# A binder on the SseB N-terminal domain: reading the interface one mutation at a time

The surface covered here is mostly greasy and gently polar: a strand edge, two stretches of helix, and loops rich in proline, alanine and glycine, with a few charges around the rim. It belongs to an SseB protein N-terminal domain-containing protein from Kytococcus, and the binder is a 68-residue minibinder. Every structure and every outcome below is computed, not measured, so whether any of these designs really binds is unknown.

Target sequence: MDLAMPAPNETDRLHAMTRNRGDQDTITALWKVGFALPRWWFLPAGPEGSVAPAAAEIEGVMMLLGFTSSERARHFAVEQGMIDPEQPADLLAKEPIEIVRGAGDFLTAGIKGVVMDVHISGWFAPFEGLGPMWRRATGTPLD

Starting binder sequence: MLFIFRFDILDDTIEIFVREGKNPPLKFKVPKSIKIKKMKAKRIGDDLYVIIETEDGERKILRRNINQ

Modelled complex:
């Protein structure tokens, strides 16, 4: 069963720009688009009946696994053997602000940051910097 | 092969659930007072190990049998 790559989206282009020009304005533009998404998508983890967003060790660092679309989250889950290619994915959706607000709890648990679309572009931020980036990118308060 | 983690923060412990593929998650517990710097999982035969490096450089190794 062939598993097609998800279609490109704007965060892919913006991430590519950060690799060419690593300035703060280019990075802020990426996160602005990312934070403007209605939902970030996550893989469910934990015991039956009590699921929360999944994390994984990425290059030695424990990272929350976020996805810019449900298609991308599903694609990753199939690649990792968590579900079969024909199987519908049981995914979690959260508003980006929920993740930013939860940064302290993630850090307490040893999760150091969030990586978006890890199997495609893999842009990321430490949780300590997520609040400042939210304010810079959106201009809105977290409370 | 990627191991999938989930954490629950309790009063004085952190519960860690680790899953590989379609296998049911295994639960581990650590004191909330430790400061986790790095964490990874490794499976050797029927045992799943969680290896924790703390901020002060200590190493803690937890083990659970995947069939129990």
């Amino acid at each position: 069963m062939d598993l097609a790559m998800p279609a490109p989206n704007e965060t892919d282009r913006l991430h590519a720009m950060t690799r060419n020009r690593g300035d703060q304005d280019t990075i802020t533009a990426l996160w602005k688009v990312g934070f403007a998404l209605p939902r970030w998508w996550f893989l469910p983890a934990g015991p039956e009946g009590s699921v929360a967003p999944a994390a994984a060790e990425i290059e030695g660092v424990m990272m929350l696994l976020g996805f810019t679309s449900s298609e991308r989250a599903r694609h990753f889950a199939v690649e990792q053997g968590m579900i079969d290619p024909e199987q519908p994915a049981d995914l979690l959706a959260k508003e980006p602000i929920e993740i930013v607000r939860g940064a302290g709890d993630f850090l307490t648990a040893g999760i150091k940051g969030v990586v978006m679309d890890v199997h495609i572009s893999g842009w990321f931020a430490p949780f300590e910097g997520l609040g400042p980036m939210w304010r810079r990118a959106t201009g809105t308060p977290l409370d | 092969m990627l191991f999938i983690f989930r954490f629950d923060i309790l009063d004085d412990t952190i519960e860690i659930f680790v899953r590989e593929g379609k296998n049911p998650p295994l639960k581990f517990k650590v004191p909330k007072s430790i400061k986790i710097k790095k964490m990874k999982a490794k499976r050797i035969g029927d045992d799943l190990y969680v290896i924790i490096e703390t901020e002060d450089g200590e190493r803690k190794i937890l083990r659970r049998n995947i069939n129990q």

In the starting model, the binder's first strand does much of the work. Phe5 pairs backbone to backbone with the target's Ala55, Arg6 reaches the loops around Ala45 and Ser50, and Phe7 and Ile9 lie against the helix end near Ala109. At the rim, binder Lys22 and Glu55 form salt bridges with target Asp84 and Lys112. Each trial changes the running best, which at first is this starting design.

## Trial 1: p.Phe17Val + p.Met39Leu

Q: Is p.Phe17Val + p.Met39Leu predicted to render the binder less effective at binding the target?

A: Yes, less effective, so the starting design remains the running best. Phe17, on strand 2, rests on the target's Pro47, and Met39, on strand 4, rests on Met62. The model places neither replacement reliably. Both new side chains are still greasy, but valine is much smaller than phenylalanine, which may cost contact with Pro47. The pair cannot be split.

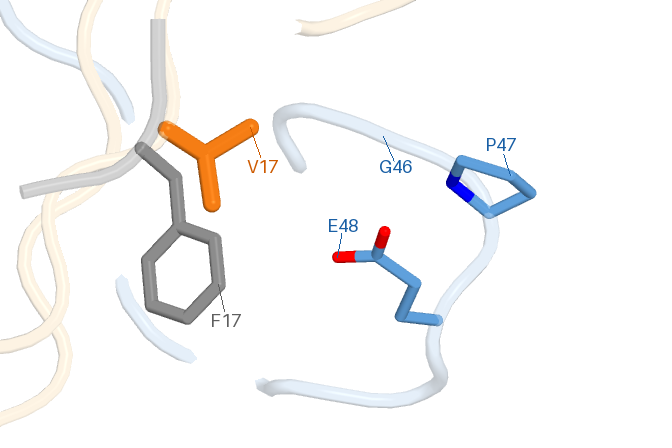
Close-up of p.Phe17Val by the target's Gly46, Pro47 and Glu48; old side chain gray, new one orange, target residues blue. Throughout, dashed lines are the polar contacts of just the one model drawn; the text follows the consensus of the predictions, so the two can differ.

## Trial 2: p.Leu2Ile

Q: If we swap in the p.Leu2Ile variant, is the binder predicted to hold onto the target any differently?

A: Not really; about the same, and the running best stays. Leu2 sits in the opening loop against the target's Ala56, Phe76 and Gln80, and its backbone hydrogen-bonds to Gln80. Ile2 keeps everything but the Ala56 contact. Probably one greasy side chain simply stands in for another of equal size.

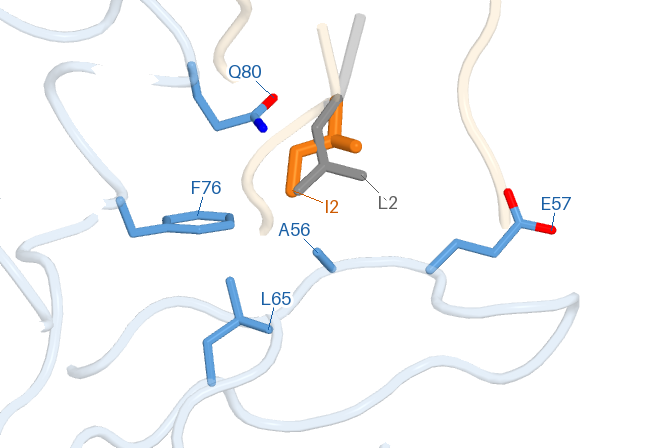
Close-up of p.Leu2Ile with the target's Ala56, Glu57, Leu65, Phe76 and Gln80.

## Trial 3: p.Asp8Phe

Q: Should I expect p.Asp8Phe to boost predicted binding?

A: No, expect a decline; the running best is unchanged. Asp8, on strand 1, has no lasting contact with the target in this model, and Phe8 cannot be placed with confidence. The contacts therefore don't explain the result. The mutation does trade a small, charged side chain for a large, greasy one, which may not suit this spot.

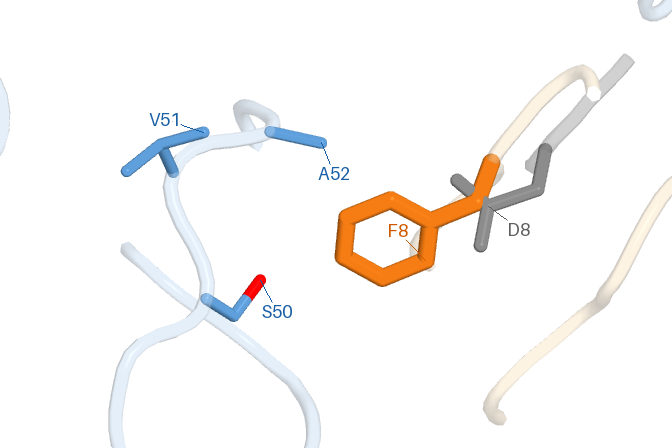
Close-up of p.Asp8Phe with the target's Ser50, Val51 and Ala52.

## Trial 4: p.Gly21Ser

Q: Is p.Gly21Ser predicted to make the binder less effective?

A: Yes, less effective, and the running best stays put. Gly21 lies in a loop that only grazes the target's Gln80, Gly81 and Met82. The serine has no dependable modelled position. Perhaps the added polar side chain is unwelcome where the loop passes so near the target, but the contacts cannot confirm it.

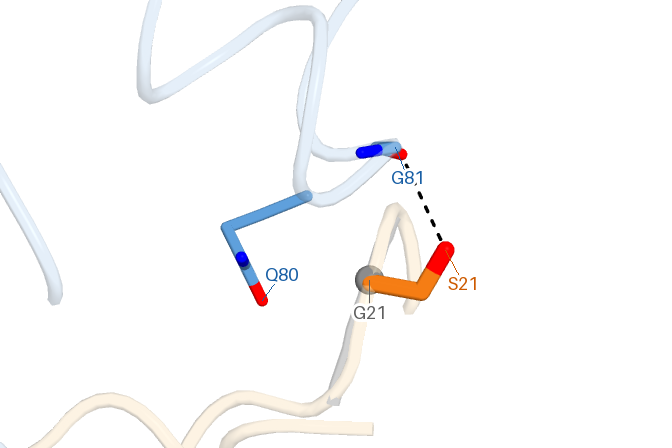
Close-up of p.Gly21Ser with the target's Gln80 and Gly81.

## Trial 5: p.Leu2Arg + p.Phe17Asn

Q: With p.Leu2Arg + p.Phe17Asn swapped in, is the binder predicted to hold on any differently?

A: Yes, it loses hold, and the starting design is still the running best. Leu2 covers the target's Ala56 and Phe76 beside Gln80; Phe17 covers Pro47. Neither new side chain gets a trustworthy position. Both mutations put polar groups where greasy ones met greasy neighbors, a likely reason for the decline, though the two effects cannot be separated.

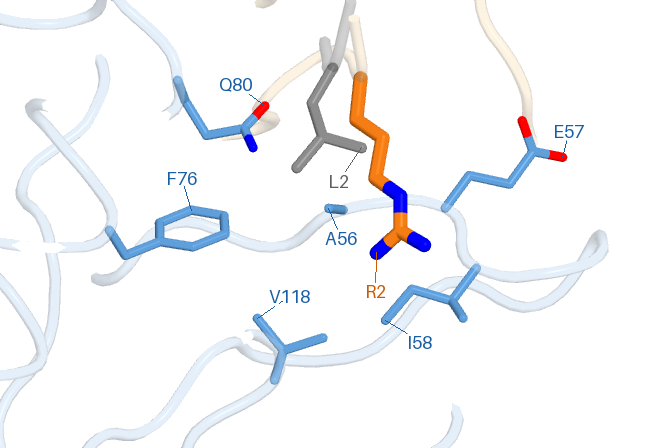
Close-up of p.Leu2Arg with the target's Ala56, Glu57, Ile58, Phe76, Gln80 and Val118.

## Trial 6: p.Met1Lys + p.Phe7Ile

Q: Should I expect p.Met1Lys + p.Phe7Ile to boost predicted binding?

A: Yes, a large boost is expected, and this pair becomes the running best. Met1, in the opening loop, had no lasting contact; Lys1 hydrogen-bonds through its side chain to the backbone of the target's Glu79 and lies against Gln80. On strand 1, Phe7 touched Met62, Ala109 and Ile111, and the smaller Ile7 keeps the last two.

Elsewhere, binder Arg19 now rests on Met82 and Lys22 pairs with Gly81 through the backbone, while Ile4 and Ile9 lose some contacts. Lysine's new polar contact may help, but nothing here isolates either mutation.

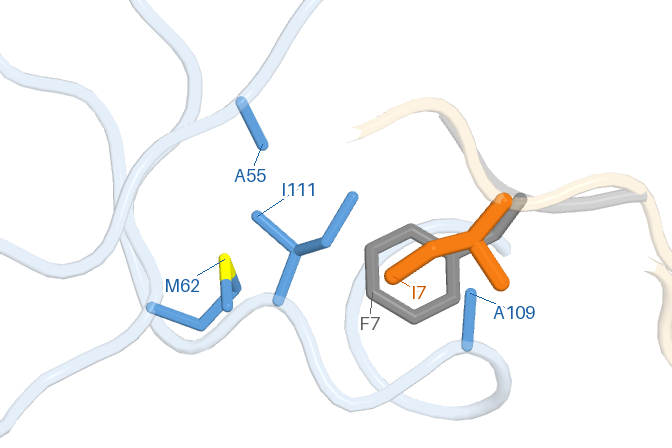
Close-up of p.Phe7Ile with the target's Ala55, Met62, Ala109 and Ile111.

## Trial 7: p.Arg6Tyr

Q: Is p.Arg6Tyr predicted to render the binder less effective at binding the target?

A: No, more effective, and it joins Lys1 and Ile7 in the running best. Arg6, on strand 1, hydrogen-bonded to the target's Ser50 and to the backbone of Ala45. Tyr6 instead hydrogen-bonds to the backbone of Pro44 and spreads over Ala45, Gly46, Pro47, Ala52 and Ala54. An aromatic side chain with one polar group plausibly suits this proline- and alanine-rich surface better than a full charge.

Binder Asp8 also picks up a hydrogen bond to Ser50, although Lys1 loses its bond to Glu79 in this model.

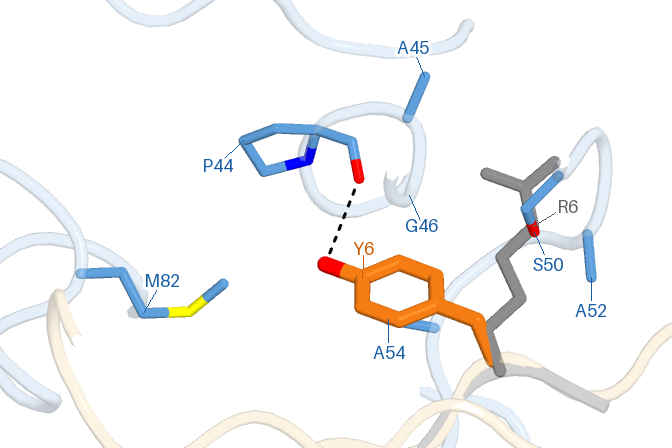
Close-up of p.Arg6Tyr with the target's Pro44, Ala45, Gly46, Ser50, Ala52, Ala54 and Met82.

## Trial 8: p.Phe3Leu

Q: If we swap in the p.Phe3Leu variant, is the binder's predicted hold any different?

A: Yes, it loses hold, so the running best is kept. Phe3 is a loop residue with only slight contact to the target's Ala55 and Ala56, and Leu3 has much the same, plus a brush with Glu57. The local contacts don't explain the decline. Farther off, the salt bridge between binder Glu55 and target Lys112 disappears, which may contribute.

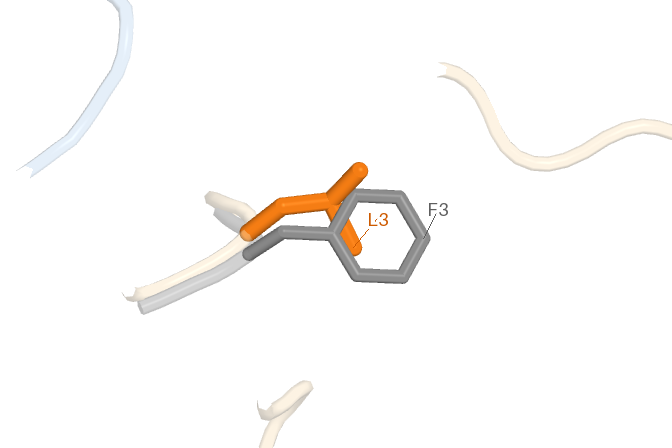
Close-up of p.Phe3Leu, with no target residue close enough to be drawn.

## Trial 9: p.Thr13Val

Q: Should I expect p.Thr13Val to boost predicted binding?

A: No, expect no real change; the running best stands. Thr13, on strand 2, makes no lasting contact with the target, and neither does Val13. Trading a polar side chain for a greasy one of similar size probably matters little this far from the interface.

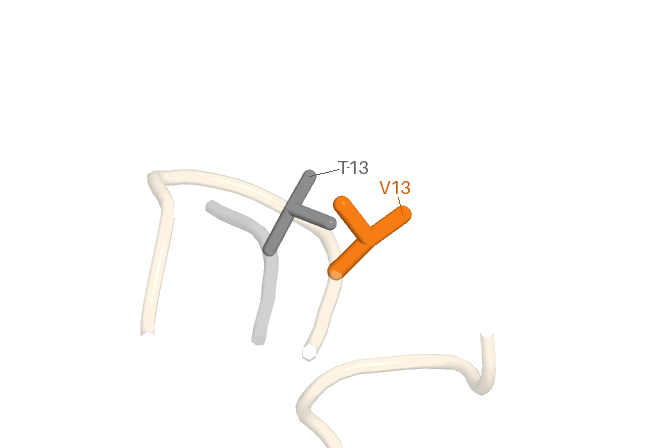
Close-up of p.Thr13Val, with no target residue close enough to be drawn.

## Trial 10: p.Ile14His

Q: Is p.Ile14His predicted to leave the binder less effective?

A: Yes, much less effective, and the running best is unchanged. Ile14, on strand 2, only grazes the target's Thr108, whereas His14 sits firmly against it. The local gain comes with losses elsewhere: Ile4 leaves Ala54, Tyr6 drops its hydrogen bond to Pro44, and Asp8 drops its own to Ser50. A larger, more polar ring may disturb how the binder settles.

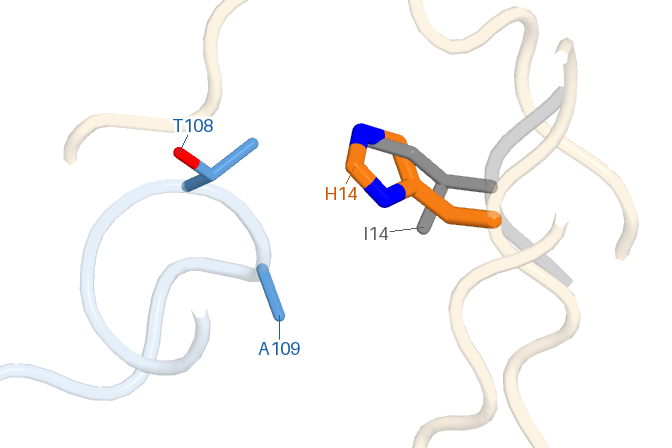
Close-up of p.Ile14His with the target's Thr108 and Ala109.

## Trial 11: p.Gly21Ala + p.Glu55Trp

Q: With p.Gly21Ala + p.Glu55Trp in place, is the binder predicted to hold the target any differently?

A: Not really; about the same as before, so the running best stays. Ala21 grazes Gln80, Gly81 and Met82 just as Gly21 did. In the other loop, Trp55 gives up Glu55's salt bridge with the target's Lys112 for a passing touch. Opposite charges suit each other there, yet the pair shows no net cost. One mutation could be masking the other.

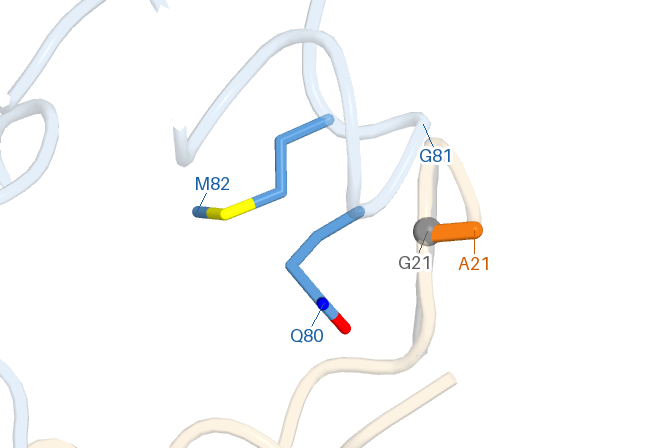
Close-up of p.Gly21Ala with the target's Gln80, Gly81 and Met82.

## Trial 12: p.Phe5Gln

Q: Should I expect p.Phe5Gln to boost predicted binding?

A: No, expect a steep decline; the running best is kept. Phe5, in the middle of strand 1, pairs with the target's Ala55 through the backbone and covers Met62 with its side chain. Gln5 nominally keeps both contacts, but it has no aromatic ring, and that loss is the likeliest local reason. Tyr6 also loses its hydrogen bond to Pro44.

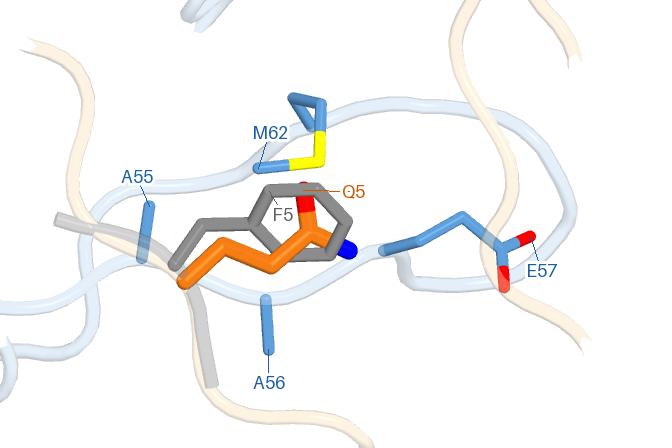
Close-up of p.Phe5Gln with the target's Ala55, Ala56, Glu57 and Met62.

## Trial 13: p.Ile7Ser + p.Ile36Val

Q: Is p.Ile7Ser + p.Ile36Val predicted to render the binder less effective?

A: Yes, far less effective, and the running best remains. Ile7 lies on the target's Ala109 and Ile111; Ile36, in a loop, touches Gly110 and hydrogen-bonds to Lys112 through its backbone. Neither replacement has a dependable position. Serine is small and polar where a greasy side chain was in place, so it is the likelier culprit, but the pair leaves this unproven.

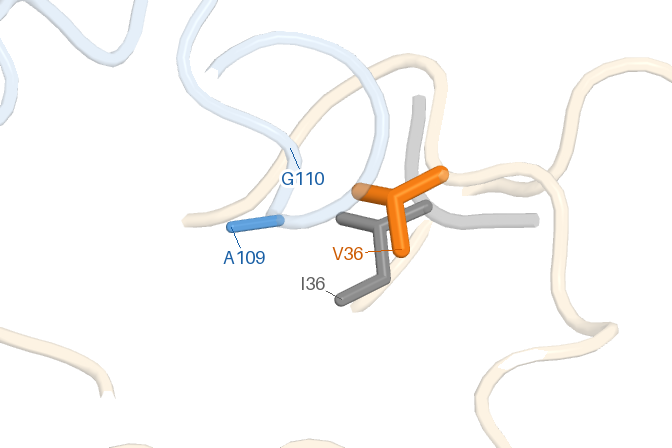
Close-up of p.Ile36Val with the target's Ala109 and Gly110.

## Trial 14: p.Ile14Tyr

Q: If we swap in the p.Ile14Tyr variant, is the binder predicted to hold on any differently?

A: Yes, it loses hold badly, and the running best does not move. Tyr14 gains a hydrogen bond to the backbone of the target's Thr108 and rests on Thr108 and Ala109, far more than Ile14 managed. Yet Ile4 again leaves Ala54, and Asp8 and Ile9 lose packing. As with histidine, a bulkier, more polar ring may add contact here at the expense of the rest.

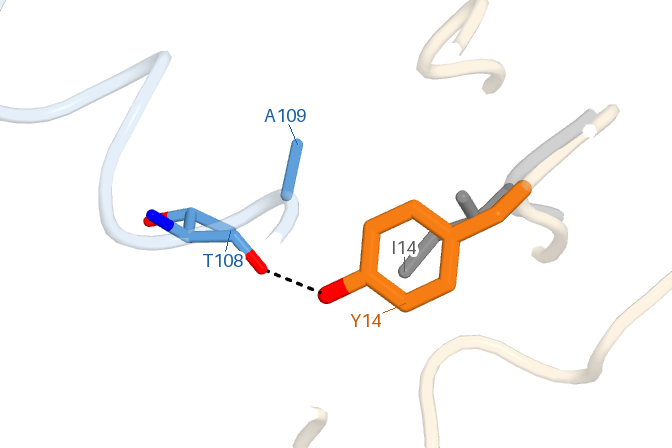
Close-up of p.Ile14Tyr with the target's Thr108 and Ala109.

## Trial 15: p.Phe5Met

Q: Should I expect p.Phe5Met to boost predicted binding?

A: No, expect a steep decline, with the running best unchanged. Met5 keeps the backbone pairing with the target's Ala55 and the contact with Met62, as glutamine did. Methionine is greasy, so polarity alone cannot account for both failures; the missing aromatic ring fits both. Again Ile4 leaves Ala54 and Tyr6 loses its bond to Pro44.

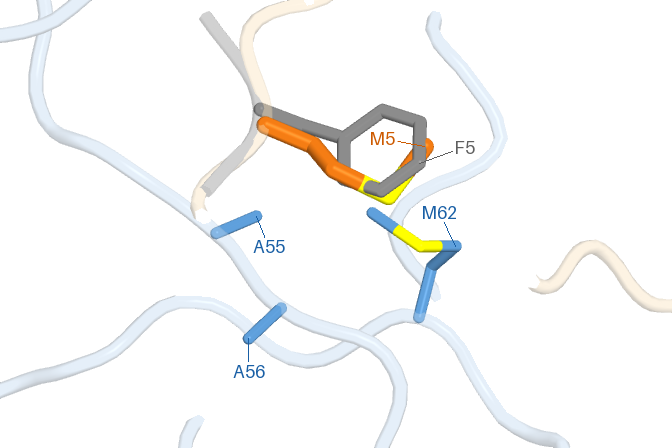
Close-up of p.Phe5Met with the target's Ala55, Ala56 and Met62.

## Trial 16: p.Ile9Leu

Q: Is p.Ile9Leu predicted to render the binder less effective at binding the target?

A: No, more effective, and it becomes the running best. Ile9, on strand 1, rests on the target's Thr108 and Ala109; Leu9 keeps both and adds Asp105. Leucine is equally greasy but differently shaped, which may let it cover more of the helix. Leu2, Ile4 and Phe5 also gain contacts, with Ala56, Leu43 and Ala55.

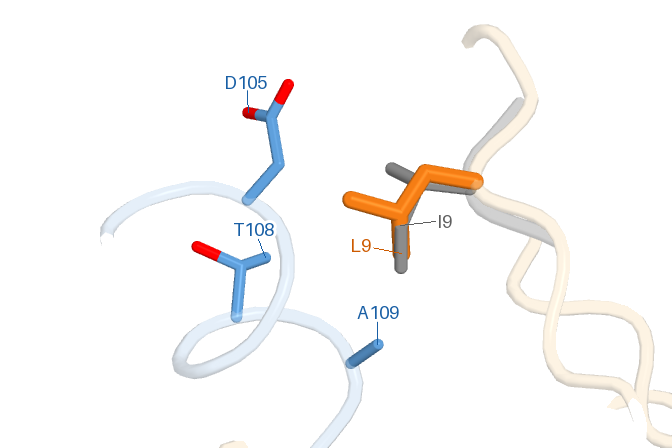
Close-up of p.Ile9Leu with the target's Asp105, Thr108 and Ala109.

## What this target wants from a binder

The overall best is the design from the last trial, carrying p.Met1Lys + p.Arg6Tyr + p.Phe7Ile + p.Ile9Leu. It is predicted to bind far better than the starting design.

Final binder sequence: KLFIFYIDLLDDTIEIFVREGKNPPLKFKVPKSIKIKKMKAKRIGDDLYVIIETEDGERKILRRNINQ

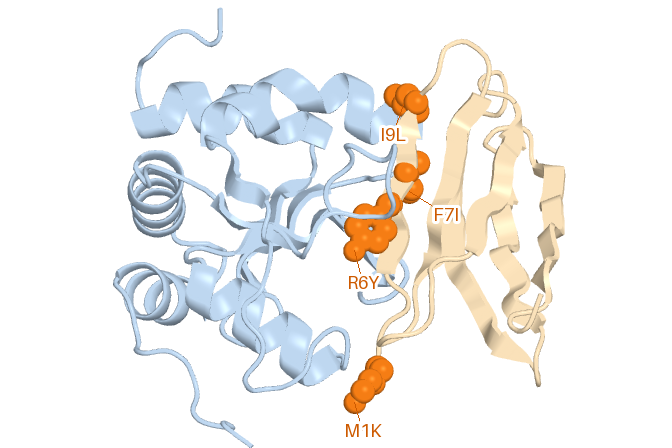
The whole final complex, target pale blue and binder pale orange, with the side chains that differ from the start as orange spheres.

The predictions favor a first strand that carries the interface. Position 5 wants phenylalanine over the target's Met62, since both glutamine and methionine fare far worse. Position 6 favors tyrosine over arginine against the loops from Pro44 to Ala54. Position 7 seems to want a mid-sized greasy side chain by Ala109 and Ile111, and position 9 prefers leucine to isoleucine, though the evidence at 7 comes only from paired mutations.

Around that strand, position 2 accepts leucine or isoleucine, while arginine there fell in a losing pair. Lysine at position 1 can reach Glu79 and Gln80, but its own share of the gain is unknown. Phenylalanine at 17, facing Pro47, looks worth keeping, again on paired evidence. In the final model Asp8 hydrogen-bonds to Ser50, and phenylalanine there did worse in the starting design.

What to avoid is bulk or polarity that gains a local contact while the first strand loses its own. Both histidine and tyrosine at position 14 do this. Serine at 21 also looks unfavorable, whereas the salt bridge from Glu55 to Lys112 may be dispensable, since a pair that removed it came out even.